Binder design against a Corynebacterium DUF1877 family protein

The methionine that begins the target chain, a DUF1877 family protein from Corynebacterium, lay at one edge of a site that mixed hydrophobic and acidic side chains. The binder was a three-helix miniprotein of 63 residues. All structures and binding outcomes here were predicted by computer, and none was measured.

Target sequence: MIIPIYIAFHADDYTHLNSAAASERHTAIKDSIENKSRPITDIDVAFEDTIEALAETLDPSTASGIVFGTADWDGEDLTDGMRITTPEQVTEYAAALESLDPDEFDDPDPIDTLTDFYTAARDRGDAVAVYFN

Starting binder: NRPTIDEVFDYLLPELRERLPGAPEEEFEEFERAKEELQEKVSSPARLQIGIYDIYLEIKKGR

A model of the two together, with the target as the first chain:
Amino acid sequence: MIIPIYIAFHADDYTHLNSAAASERHTAIKDSIENKSRPITDIDVAFEDTIEALAETLDPSTASGIVFGTADWDGEDLTDGMRITTPEQVTEYAAALESLDPDEFDDPDPIDTLTDFYTAARDRGDAVAVYFN
Amino acid sequence: NRPTIDEVFDYLLPELRERLPGAPEEEFEEFERAKEELQEKVSSPARLQIGIYDIYLEIKKGR
Repeated sequence: MIIPIYIAFHADDYTHLNSAAASERHTAIKDSIENKSRPITDIDVAFEDTIEALAETLDPSTASGIVFGTADWDGEDLTDGMRITTPEQVTEYAAALESLDPDEFDDPDPIDTLTDFYTAARDRGDAVAVYFN
Repeated sequence: NRPTIDEVFDYLLPELRERLPGAPEEEFEEFERAKEELQEKVSSPARLQIGIYDIYLEIKKGR
């Protein structure tokens, strides 16, 4: 089971990396993890139950975008999974997460973690990358 | 070490099958067929895992 790791990229870095080679994106992600140079979080193995719970309240594509990212950001030659959510979509996902009632969920803690991460990223204007380690 | 494509299937399919108790056999056969198509087209274990979960969520919603 491959756990998604969430990394927030400042808009300027996202714009540059989005037009760069996939290997440069991979290097930036690995540097972020190794050096703690960007906001980073995960919900460990809870991602499976969390995407299922979100899909019951939100539509499945929104749940998948929140938990797995929206668009492929890896290259054909890379085996590491990398997905990206644009700053505009991050704003939409933050709003969707904020609309949820935590009392409706059996385990709200992973949802609270994602809500805190996405809303903080929205407030900075960041994109959010998802790395599959 | 990163899981292989075969290891992703071996873990995920039994677990997701268990989460769909009482699912009609026809839906599960469609899931297995989609898995085989994904396995042929996908070069990354991560993309495969994402694809399997997306299929699972659509099957569950359609119930």

The binder's third helix supplied most of the starting contacts, with others from its first helix and N-terminal loop. Each step mutated the working design, meaning the best so far, and was compared with it. Residues are the binder's unless assigned to the target.

Step 1. With E15→R, E26→A and I50→V, predicted binding was improved, and all three were carried forward. On helix 1, E15 had sat near the like charge of target E48, and arginine replaced that repulsion with a salt bridge. V50 kept isoleucine's contacts with target F68, R83 and F132, while position 26 stayed off the interface. The charge reversal was the likeliest cause, but it was not tested alone.

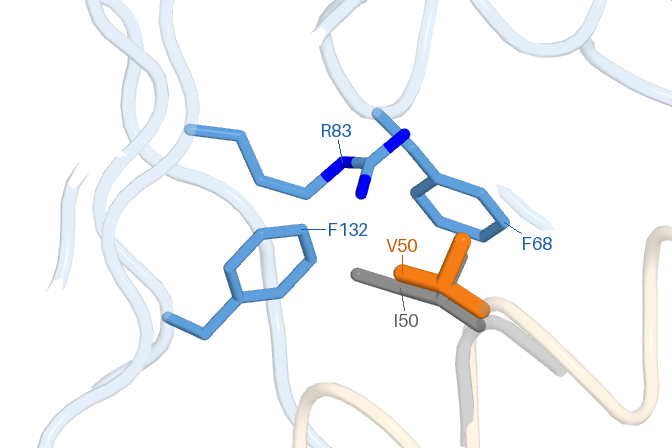
I50→V beside target F68, R83 and F132, with the old side chain gray, the new one orange and target residues blue. Here and below, any dashes link polar atoms that lie close in one sampled model; the description keeps to bonds found in a majority of the models.

Step 2. R47→N, on helix 3, left predicted binding essentially unchanged and was not kept. Arginine's salt bridges to target D72 and D74 gave way to a hydrogen bond with target R83, and S44 came against target T79. The new contacts may have offset the loss.

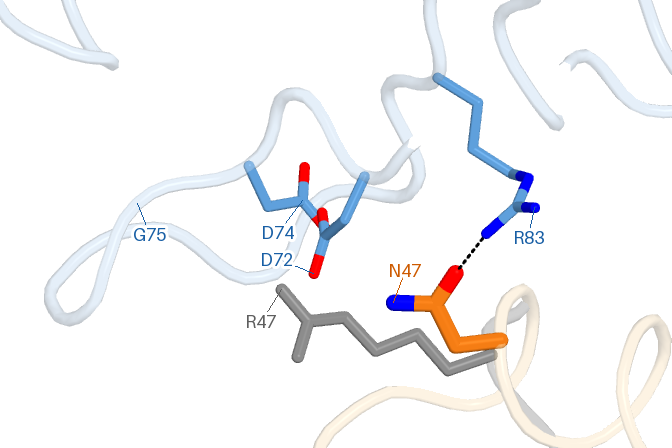
R47→N with target D72, D74, G75 and R83.

Step 3. Q49→H made predicted binding weaker and was dropped. This helix 3 glutamine had rested against target I2 and hydrogen-bonded to its backbone. The mutant could not be placed reliably on the target, so its contacts were unknown; perhaps the ring could not reproduce the amide's geometry.

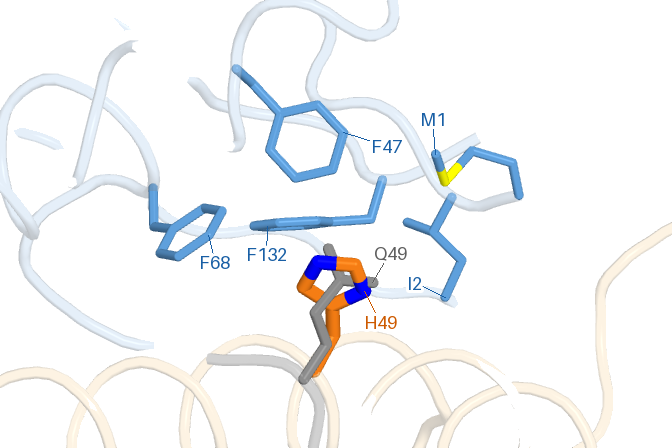
Q49→H with target M1, I2, F47, F68 and F132.

Step 4. I59→F, on helix 3, was expected to enhance affinity greatly and joined the working design. Neither side chain made lasting contact with the target. Helix 1 shifted its contacts, however: V8 met target M1, Y11 met target E48, R15 moved its salt bridge from target E48 to target D49, and R19 let go of target E48. The larger ring may have changed how the binder's helices fitted together, though the contacts did not establish this.

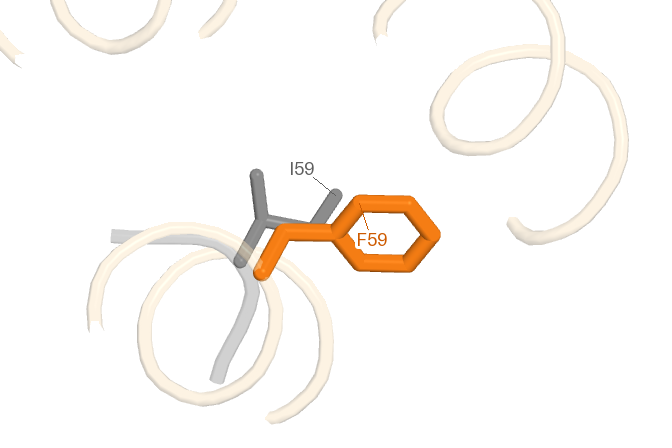
I59→F, with no target residue near enough to draw.

Step 5. Q49→F, Y53→N and K61→I, all on helix 3, gave much weaker predicted binding and were discarded. Q49 had touched target M1, I2 and F47, Y53 had lain against target M1, I51 and F68, and K61 against target P60. No dependable complex emerged. Losing both a backbone hydrogen bond and a central aromatic ring was a plausible cause, but the effects could not be separated.

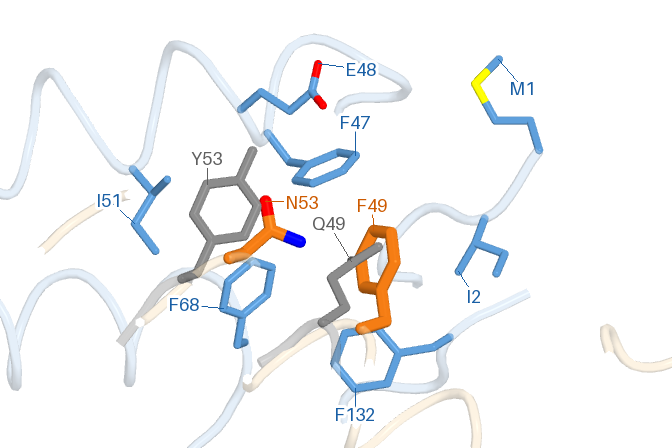
Q49→F and Y53→N with target M1, I2, F47, E48, I51, F68 and F132.

Step 6. After Y11→H, on helix 1, predicted binding was stronger, and the mutation was retained. Histidine kept tyrosine's contacts with target M1 and E48 and added a hydrogen bond to that glutamate. R15 regained its salt bridge to target E48 and Y53 hydrogen-bonded to it, although Q49 lost target F47 and Y53 lost target I51. The smaller polar ring seemed to let several partners gather around the carboxylate.

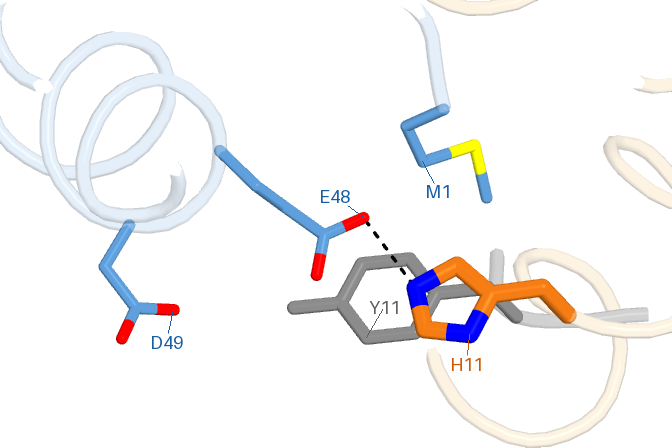
Y11→H with target M1, E48 and D49.

Step 7. Q49→L sharply reduced predicted binding and was rejected. Leucine touched target I2 and F47, but its side chain could not hydrogen-bond to the target I2 backbone. Position 49, V8 and H11 all lost target M1, and R2 lost its hydrogen bond to the backbone of target F132. This suggested that glutamine helped hold the target's N terminus in place.

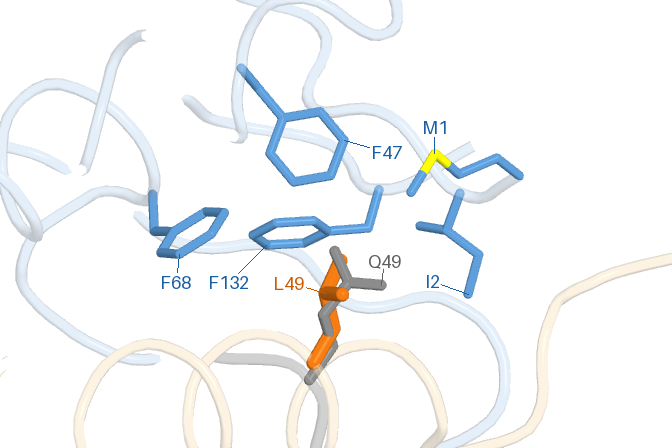
Q49→L with target M1, I2, F47, F68 and F132.

Step 8. P3→M, in the N-terminal loop, made no clear difference to predicted binding, so proline stayed. Methionine kept the contact with target M1 but not target I2, and V8 also left target M1. These peripheral contacts appeared to matter little.

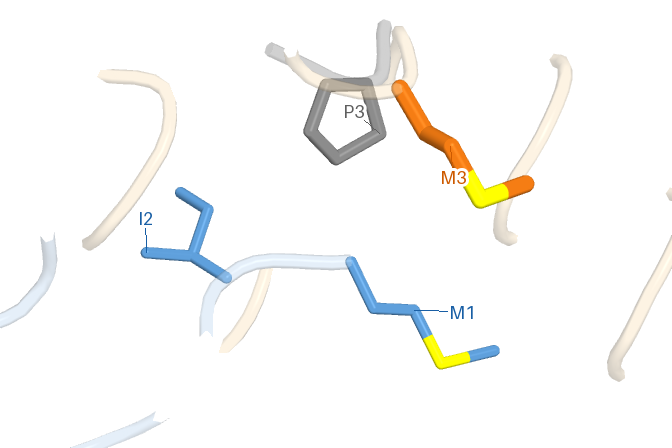
P3→M with target M1 and I2.

Step 9. S44→T, Q49→L and K61→A were together expected to reduce affinity greatly and were set aside. Loop position 44 went from grazing target D74 to grazing target E76 and L78, and A61 only brushed target P60. L49 touched target I2, F47 and F132, but the backbone hydrogen bonds and target M1 contacts lost in step 7 disappeared again. A new salt bridge from R19 to target E56 did not compensate. Leucine alone could have accounted for the decline.

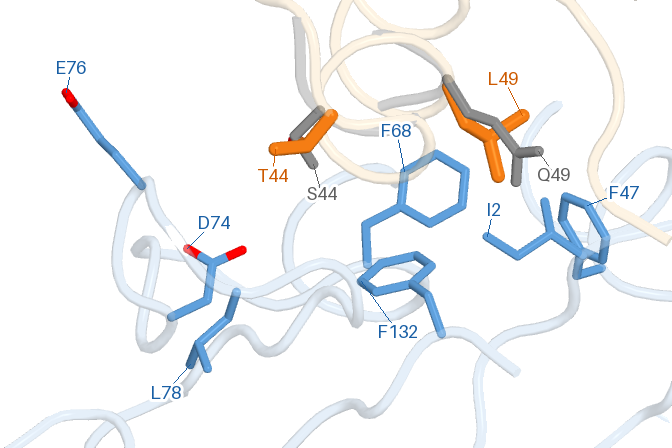
Q49→L and S44→T with target I2, F47, F68, D74, E76, L78 and F132.

Step 10. With E32→V, on helix 2, predicted binding was far weaker, and glutamate remained. Neither residue engaged the target consistently, so the contacts offered no explanation. Valine is a poorer helix former and might have disturbed the binder's own fold.

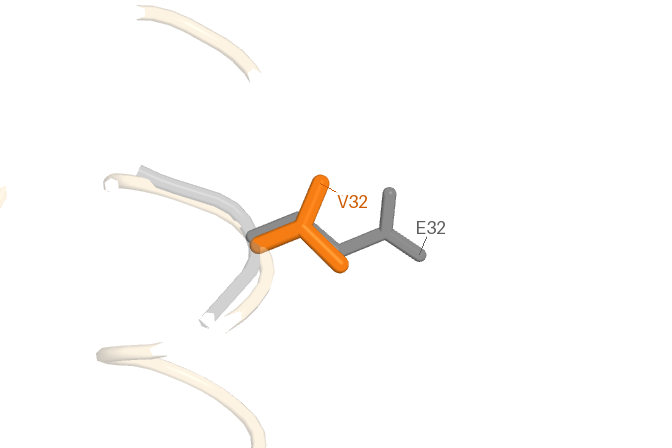
E32→V, with no target residue close enough to show.

Step 11. R2→F, L12→N and A46→R greatly reduced predicted binding and were not adopted. R2 had formed a salt bridge with target D80 and a hydrogen bond to the target F132 backbone. L12 had skimmed target E48, and A46 had sat against target F132. The mutant's placement was uncertain. Lost polar contacts, crowding at position 46 or a destabilized helix 1 could each have contributed.

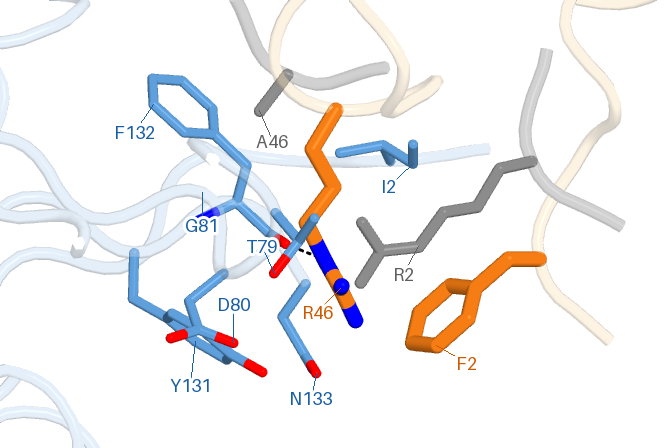
A46→R and R2→F with target I2, T79, D80, G81, Y131, F132 and N133.

Step 12. H11→K weakened predicted binding, so histidine was kept. Lysine formed a salt bridge with target E48 but gave up the ring's close fit against that residue and target M1. R15 lost target E48 as well, suggesting that the new charge displaced an existing partner.

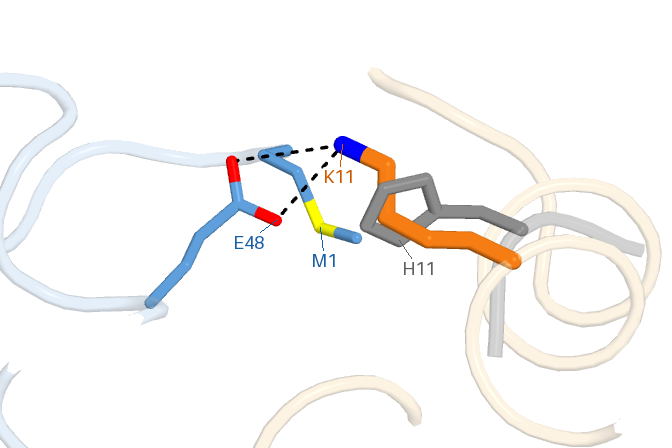
H11→K with target M1 and E48.

Step 13. Predicted binding was about the same with D54→N, on helix 3, and the working design stood. Both side chains hydrogen-bonded to target S64, so the negative charge seemed unnecessary there.

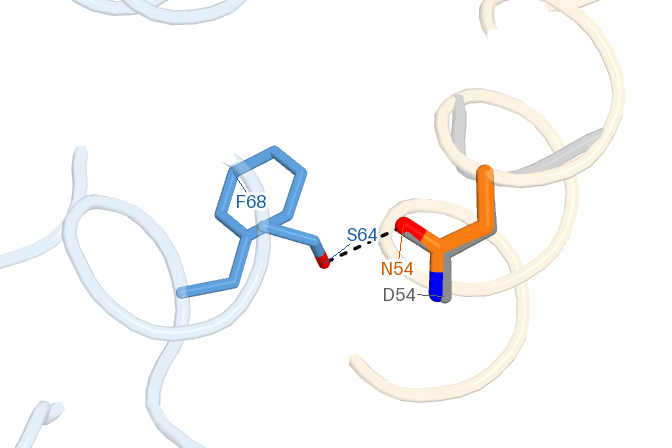
D54→N with target S64 and F68.

Step 14. Q49→M was expected to reduce affinity considerably and was discarded. Methionine reached target I2, F47, F68 and F132 but lacked the backbone hydrogen bond, and it lost target M1, as did P3 and V8. As with leucine, wider hydrophobic contact apparently could not replace the amide.

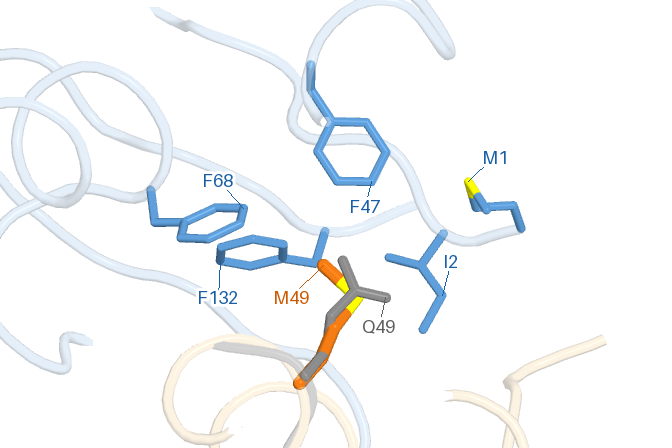
Q49→M with target M1, I2, F47, F68 and F132.

Step 15. F31→L, Q49→L and K61→A left predicted binding much weaker, and none was kept. Position 31, on helix 2, remained away from the target, and A61 still touched target P60. L49 abandoned target M1 and I2 for target F47, F68 and F132. R19 gained a salt bridge to target D49, while R15 lost one to target E52. With the damaging leucine present, the other two mutations could not be judged.

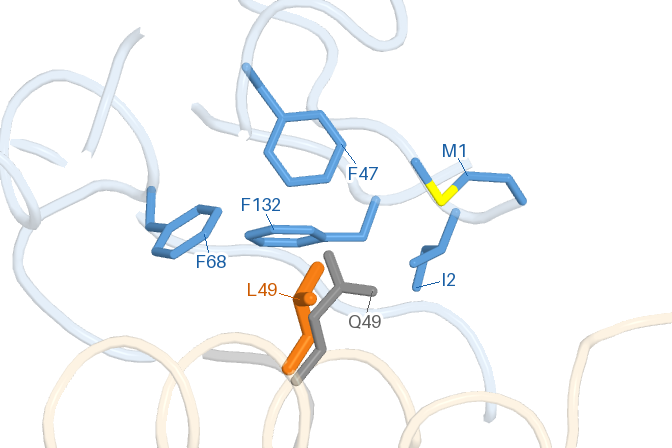
Q49→L with target M1, I2, F47, F68 and F132.

Step 16. With P45→S, R47→H and Y56→V, all on helix 3, predicted binding was greatly reduced, and the set was dropped. P45 had lightly touched target I2 and T79, R47 had paired with target D72 and D74, and Y56 had lain against target E52 and hydrogen-bonded to it. The mutant had no trustworthy position on the target, and no single mutation could be blamed from this step.

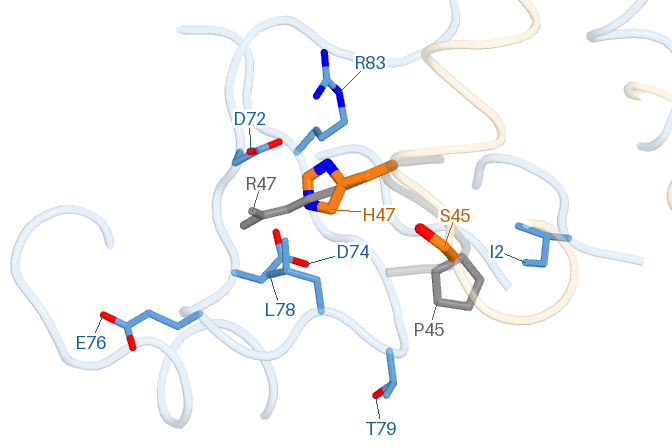
R47→H and P45→S with target I2, D72, D74, E76, L78, T79 and R83.

Step 17. P3→S, Q49→N and D54→Y produced far weaker predicted binding and were rejected. S3 lost target M1 and I2, and Y54 traded the hydrogen bond to target S64 for contact with target P60 and S61. N49 still touched target I2 but no longer bonded to its backbone, perhaps because asparagine is one carbon shorter. R2 also lost target D80 and F132. The combination obscured each mutation's share.

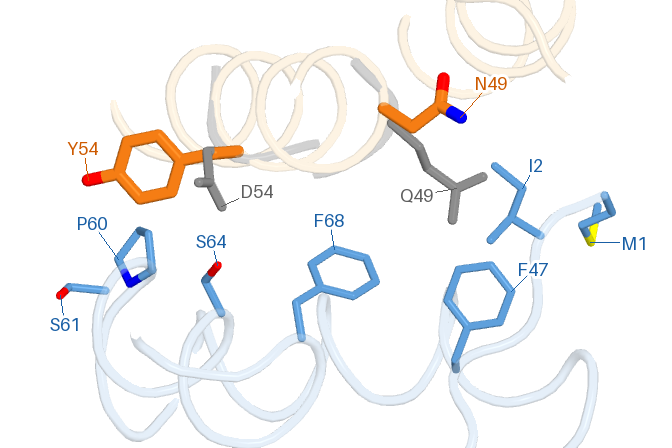
Q49→N and D54→Y with target M1, I2, F47, P60, S61, S64 and F68.

Step 18. R47→F strongly reduced predicted binding and was not retained. The ring spread over target D72, D74, G81, M82 and R83 but made no salt bridges. Since asparagine had been tolerated, lost charge alone was an unlikely explanation. More probably, phenylalanine covered polar groups without offering them a bonding partner.

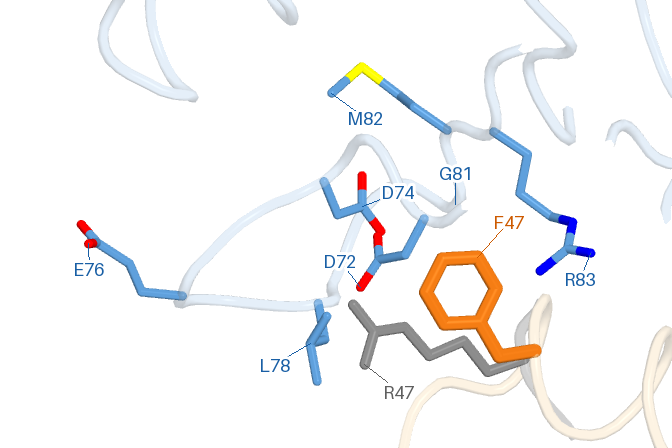
R47→F with target D72, D74, E76, L78, G81, M82 and R83.

Step 19. Y56→V, on its own, made predicted binding much weaker, and tyrosine stayed. Valine lost both the hydrogen bond and the close contact with target E52. K60 no longer rested against that glutamate and Y53 lost target F47, although R19 gained contacts with target D49 and E52. Tyrosine's reach and hydroxyl probably both helped, and this mutation could have sufficed to explain step 16.

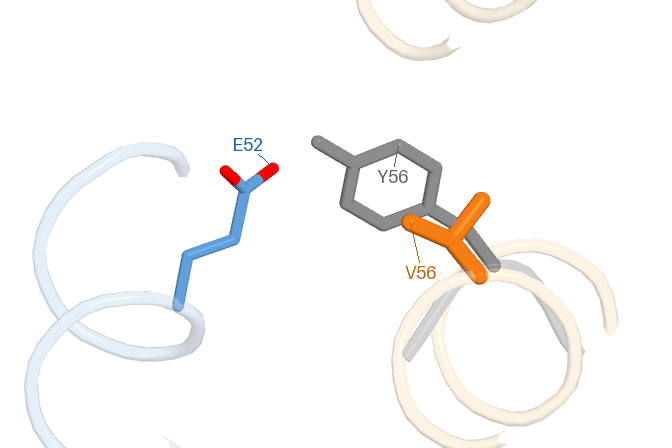
Y56→V with target E52.

The best design was the one reached in step 6, carrying Y11→H, E15→R, E26→A, I50→V and I59→F. Its predicted binding was much stronger than the starting binder's, and its interface was modelled with confidence.

Final binder: NRPTIDEVFDHLLPRLRERLPGAPEAEFEEFERAKEELQEKVSSPARLQVGIYDIYLEFKKGR

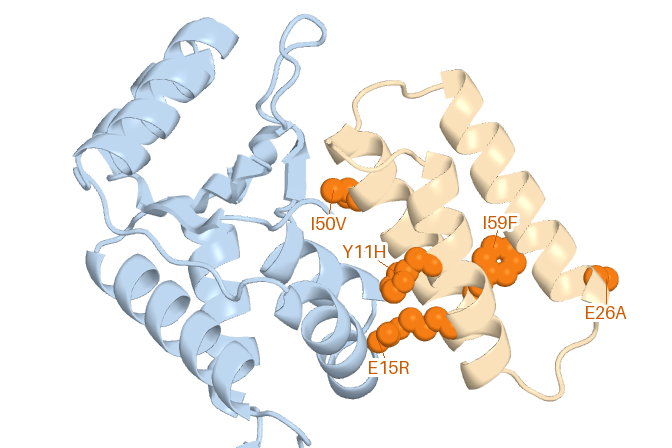
The final complex, with the target pale blue, the binder pale orange and side chains that differ from the start as orange spheres.

The predictions favored a hydrophobic center surrounded by well-placed polar side chains. Q49, bonded to the target I2 backbone, was the clearest requirement, as every variant that replaced it fared worse. Beside it, A46, V50, Y53 and L57 covered target F132, F68, F47 and I51, though their individual contributions were not isolated. Along the target's acidic helix, the predictions favored histidine at 11 and tyrosine at 56, bonded to target E48 and E52, with R15, R19 and K60 supplying positive charge. Position 47 accepted arginine or asparagine, and position 54 aspartate or asparagine. Off the interface, F59 and E32 were preferred, for reasons that remained uncertain. The predictions argued against hydrophobic side chains at 49, phenylalanine at 47, valine at 56 and lysine at 11, each of which removed a polar contact or disturbed a neighbor's.